# Side-chain substitutions in a minibinder against an Xre/MbcA/ParS-like antitoxin domain

The site posed a problem of mixed chemistry: its helices placed arginines and polar side chains beside aliphatic ones, so a partner had to accommodate both charge and nonpolar surface. The target was an antitoxin Xre/MbcA/ParS-like toxin-binding domain-containing protein from Marinobacter. All structures and binding outcomes here were predicted rather than measured.

Target sequence: MSSESTDRTLTQNDQIGLRTVIRIMDKWGLDTACQAQLIHVDSETLSSPQSLPCFNNEQRSRVSYLLNIHASLRDLFQNPENQYGFMSAVNHNPPFYGQSPLDLILSGEPSALKEVFYHLERVKYGQ

Starting 90-residue binder: MTNEERNELLDKFFEKLEKMSKEELIKALKAVLKEAKSPLLRYELYVRPEIDVDDVFEDDDEEPEGEDGYEASEEEMDKFFEALQKVVNE

Each step modified the baseline, meaning the best design so far.

## 1. R48M and D78E

R48M with D78E greatly improved predicted binding. In binder helix 3, R48 had pressed against target R23 and lain near R19, crowding positive charges together. Neutral M48 only grazed target R23 and K27, while binder position 78 made no lasting contact in either form. Relief of repulsion was the likely explanation, although R48M was not tested alone. Both substitutions were carried forward.

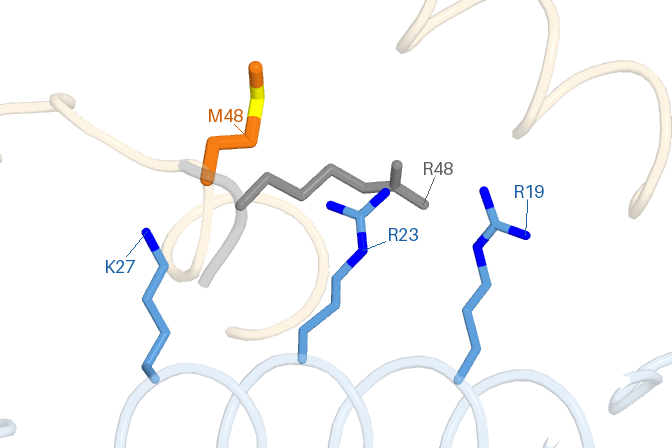
R48M near target R19, R23 and K27, with the old side chain gray, the new one orange and target residues blue. Here and below, any dashes link polar atoms that lie close in one sampled model; the description keeps to bonds found in a majority of the models.

## 2. L40F and G69L

Introduced together, L40F and G69L were a major setback for predicted binding. Binder L40, in helix 3, had rested against target N13 and I16, and loop residue G69 had skimmed target S64. The variant could not be placed reliably, so crowding by either larger side chain remained a conjecture.

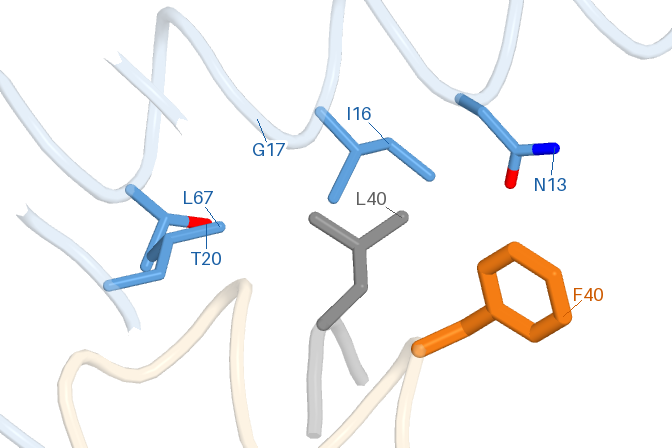
L40F, overlaid on the earlier pose, with target N13, I16, G17, T20 and L67.

## 3. L40A and E71F

The L40A/E71F variant was predicted to be a much weaker binder than the baseline. Binder A40 lost leucine's packing on target N13 and I16, although its backbone hydrogen-bonded to target T20. In the binder loop, F71 lay against target L10 and N13, which glutamate had only brushed. The added aromatic contact apparently could not replace the lost packing.

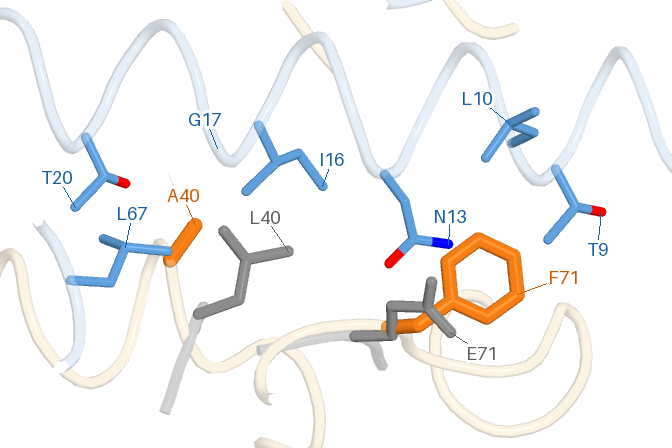
L40A and E71F with target T9, L10, N13, I16 and T20.

## 4. L40A and E65F

Under L40A and E65F, modelled binding was far worse, and no dependable complex emerged. Binder loop residue E65 had made no persistent target contact. Suspicion therefore fell again on shortening binder L40, though the phenylalanine could have contributed.

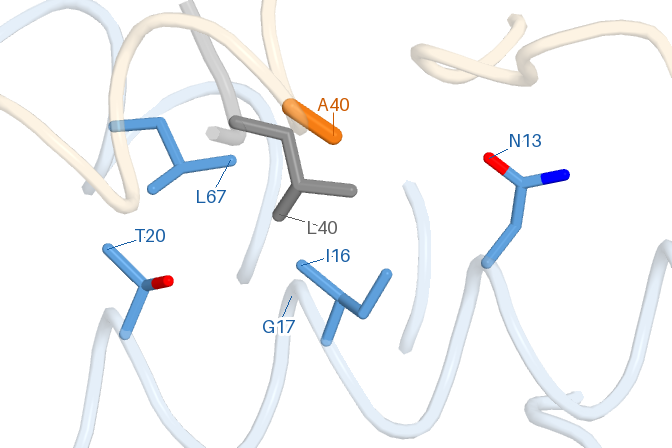
L40A with target N13, I16, G17, T20 and L67.

## 5. E44D and E71L

Relative to the baseline, E44D with E71L sharply lowered predicted affinity. Binder E44, in helix 3, had formed a salt bridge with target R19 and a hydrogen bond with T20, whereas binder E71 was peripheral. Aspartate kept the charge but, being one methylene shorter, may have lacked the reach. The uncertain placement of the variant left this unconfirmed.

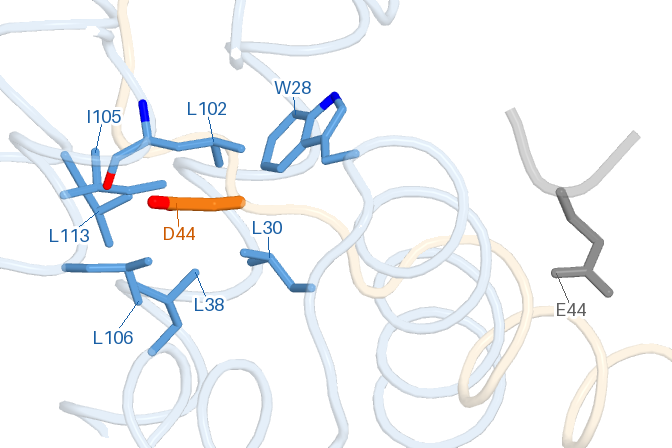
E44D, overlaid on the earlier pose, with target residues including W28, L30, L38 and L102.

## 6. L40V and D54E

For L40V with D54E, binding was expected to fall. Binder V40 still met target I16 but no longer reached N13, while binder loop position 54 stayed at the fringe of target Q78. The milder loss than with alanine suggested that valine preserved part of leucine's fit.

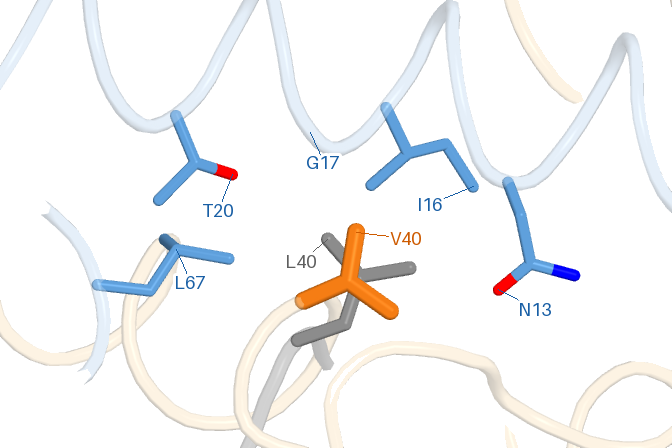
L40V with target N13, I16, G17, T20 and L67.

## 7. R6Y and E44Y

R6Y with E44Y severely worsened predicted binding, leaving no credible bound arrangement. Binder R6, in helix 1, had leaned on target Q12. Tyrosine at binder position 44 removed the carboxylate that paired with target R19, a plausible cause that could not be separated from R6Y.

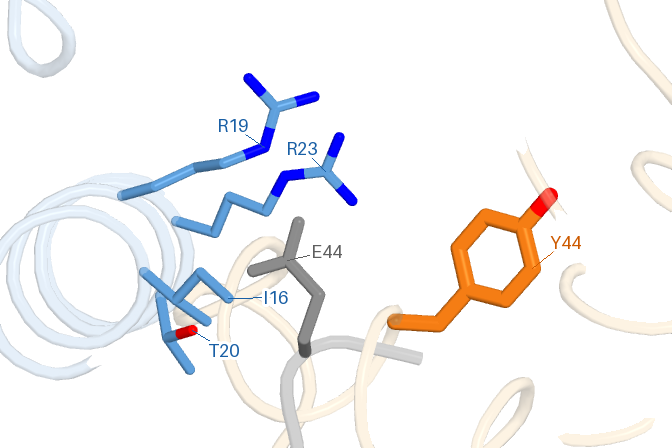
E44Y, overlaid on the earlier pose, with target I16, R19, T20 and R23.

## 8. P49A

Introduced alone, P49A was an improvement for predicted binding. Binder P49 had only just reached target K27, and A49 made no sustained contact, but nearby binder V47 gained packing on target T20. Alanine restores the backbone NH that proline lacks and may have let the end of helix 3 settle better. P49A joined the baseline.

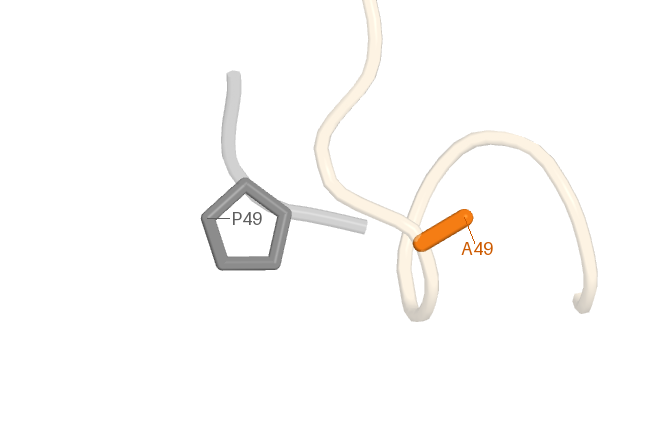
P49A, with the old binder overlaid on the new pose and no target residue close enough to draw.

## 9. L25K and P39L

The L25K/P39L variant was modelled as a stronger binder than the baseline. Binder position 25, in helix 2, stayed off the interface. In helix 3, P39 had made no steady contact, whereas L39 packed against target L67. This leucine pairing plausibly explained the gain, though an indirect effect of L25K was not excluded. Both were retained.

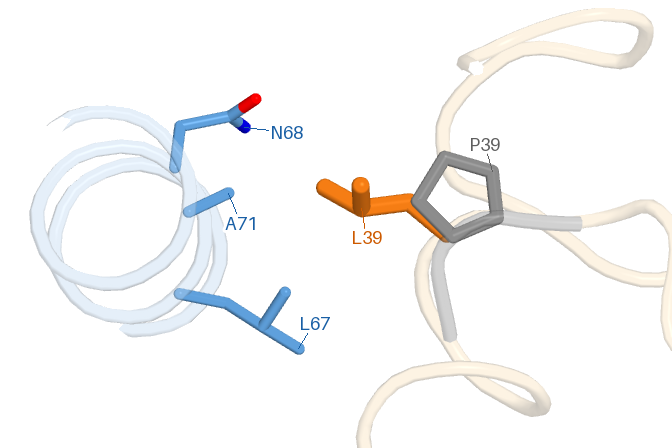
P39L with target L67, N68 and A71.

## 10. V47G and E71L

Under V47G and E71L, predicted binding was worse. Binder V47 had nestled against target T20, R23 and I24, whereas glycine scarcely reached R23. Salt bridges from binder E50 to target R23 and from binder E63 to target R74 also disappeared. New contact between binder L71 and target N13 apparently did not compensate.

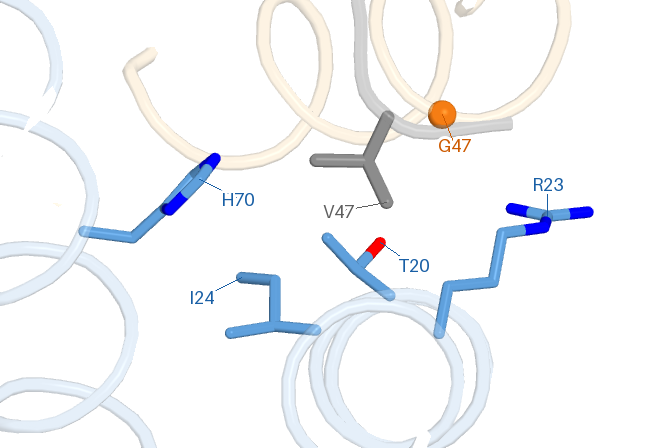
V47G with target T20, R23, I24 and H70.

## 11. R6K and E71F

R6K with E71F kept predicted affinity near the baseline and was not adopted. Binder K6 still packed on target Q12 without arginine's close approach to target R8, and binder F71 covered target T9, L10 and N13. Lost salt bridges, from binder E63 to target R74 and binder E74 to target R8, may have offset these gains. This tolerance of F71 also pointed toward L40A as the liability in step 3.

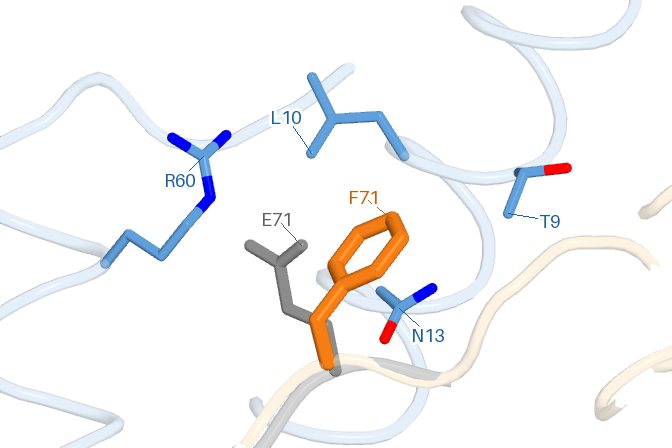
E71F with target T9, L10, N13 and R60.

## 12. L39I and L40E

For L39I with L40E, binding was expected to fall steeply. Binder I39 lost the packing on target L67 and only grazed N68. Binder E40 still lay against target N13 and I16, but put a charge beside a nonpolar side chain, probably at a desolvation cost. Either change could have dominated.

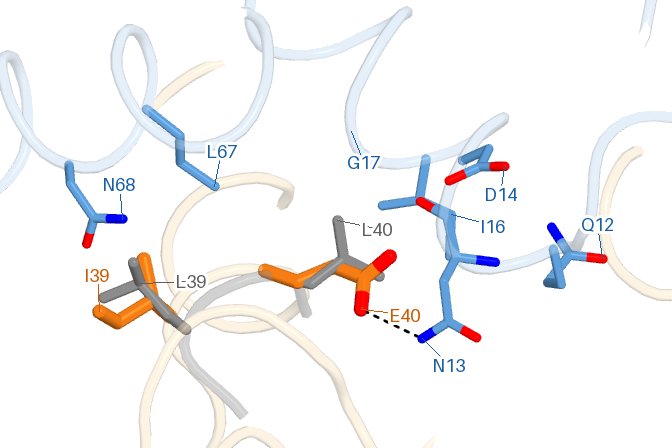
L39I and L40E with target N13, D14, I16, L67 and N68.

## 13. E50L and A72D

E50L with A72D greatly worsened predicted binding. Binder loop residue E50 had formed salt bridges with target R23 and K27, and leucine kept no stable contact. Binder D72 lost the backbone hydrogen bond that A72 had made to target N13. Both loop sites thus gave up polar anchors, and their contributions were unresolved.

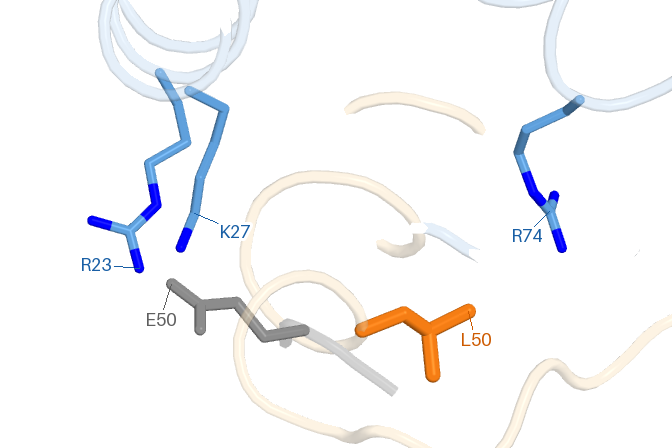
E50L with target R23, K27 and R74.

## 14. T2I and Y43P

Together, T2I and Y43P were a large setback for modelled binding. Binder Y43 had spanned target L67, H70, A71 and R74, hydrogen-bonding to R74. Proline retained only the L67 contact and may have distorted helix 3. This seemed the likelier cause, although binder I2 lost a marginal contact with target R8, as neighboring binder residues also withdrew from it.

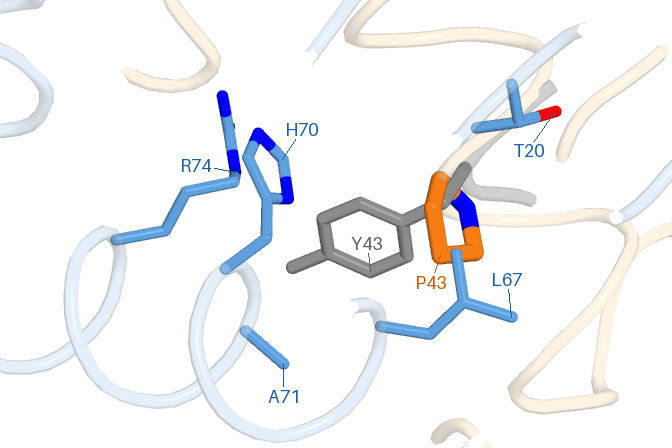
Y43P with target T20, L67, H70, A71 and R74.

## 15. E44L and A72L

The E44L/A72L variant was predicted to be a weaker binder than the baseline. Binder L44 kept contact with target I16 but lost the salt bridge to R19 and the hydrogen bond to T20. Binder L72 preserved the backbone bond to target N13 and added packing there. Nonpolar contact appeared to replace the carboxylate only in part.

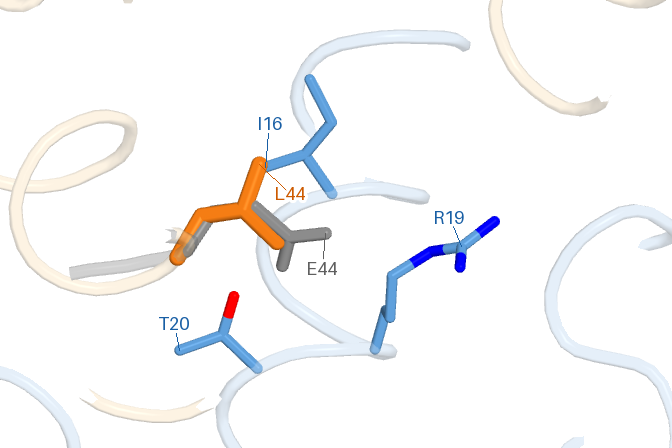
E44L with target I16, R19 and T20.

## 16. E44R

Under E44R alone, predicted binding was far worse, with no trustworthy placement on the target. The substitution put a positive charge where binder glutamate had paired with target R19. Together with the aspartate, tyrosine and leucine variants, it suggested that this position needed both negative charge and sufficient length.

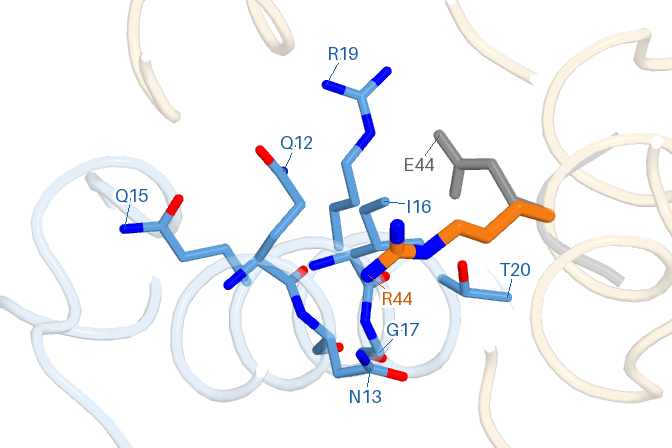
E44R, overlaid on the earlier pose, with target residues including Q15, I16, R19 and T20.

## What the predictions favored

The best design came from step 9 and carried L25K, P39L, R48M, P49A and D78E. Its interface was confidently modelled, and its predicted binding far exceeded that of the start.

Final sequence: MTNEERNELLDKFFEKLEKMSKEEKIKALKAVLKEAKSLLLRYELYVMAEIDVDDVFEDDDEEPEGEDGYEASEEEMEKFFEALQKVVNE

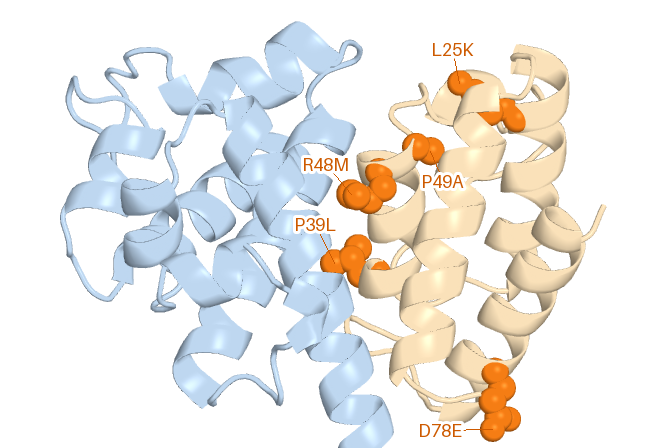
The final complex, with the target pale blue, the binder pale orange and side chains that differ from the start as orange spheres.

The predictions favored an interface carried by binder helix 3: leucine at 39 against target L67, leucine at 40 against N13 and I16, tyrosine at 43 across L67, H70, A71 and R74, and valine at 47 against T20, R23 and I24. Around this packing, they favored binder glutamates at 44, facing target R19 and T20, and at 50, facing R23 and K27, along with the backbone bond from binder position 72 to target N13. Neutral methionine at binder position 48 and alanine at 49 completed the helix.

They disfavored positive charge facing target R19 and R23, proline at binder positions 39, 43 and 49, and every replacement tried for binder L40 or E44. Most substitutions were tested in pairs, so the preferences at 44 and 49 had the most direct support.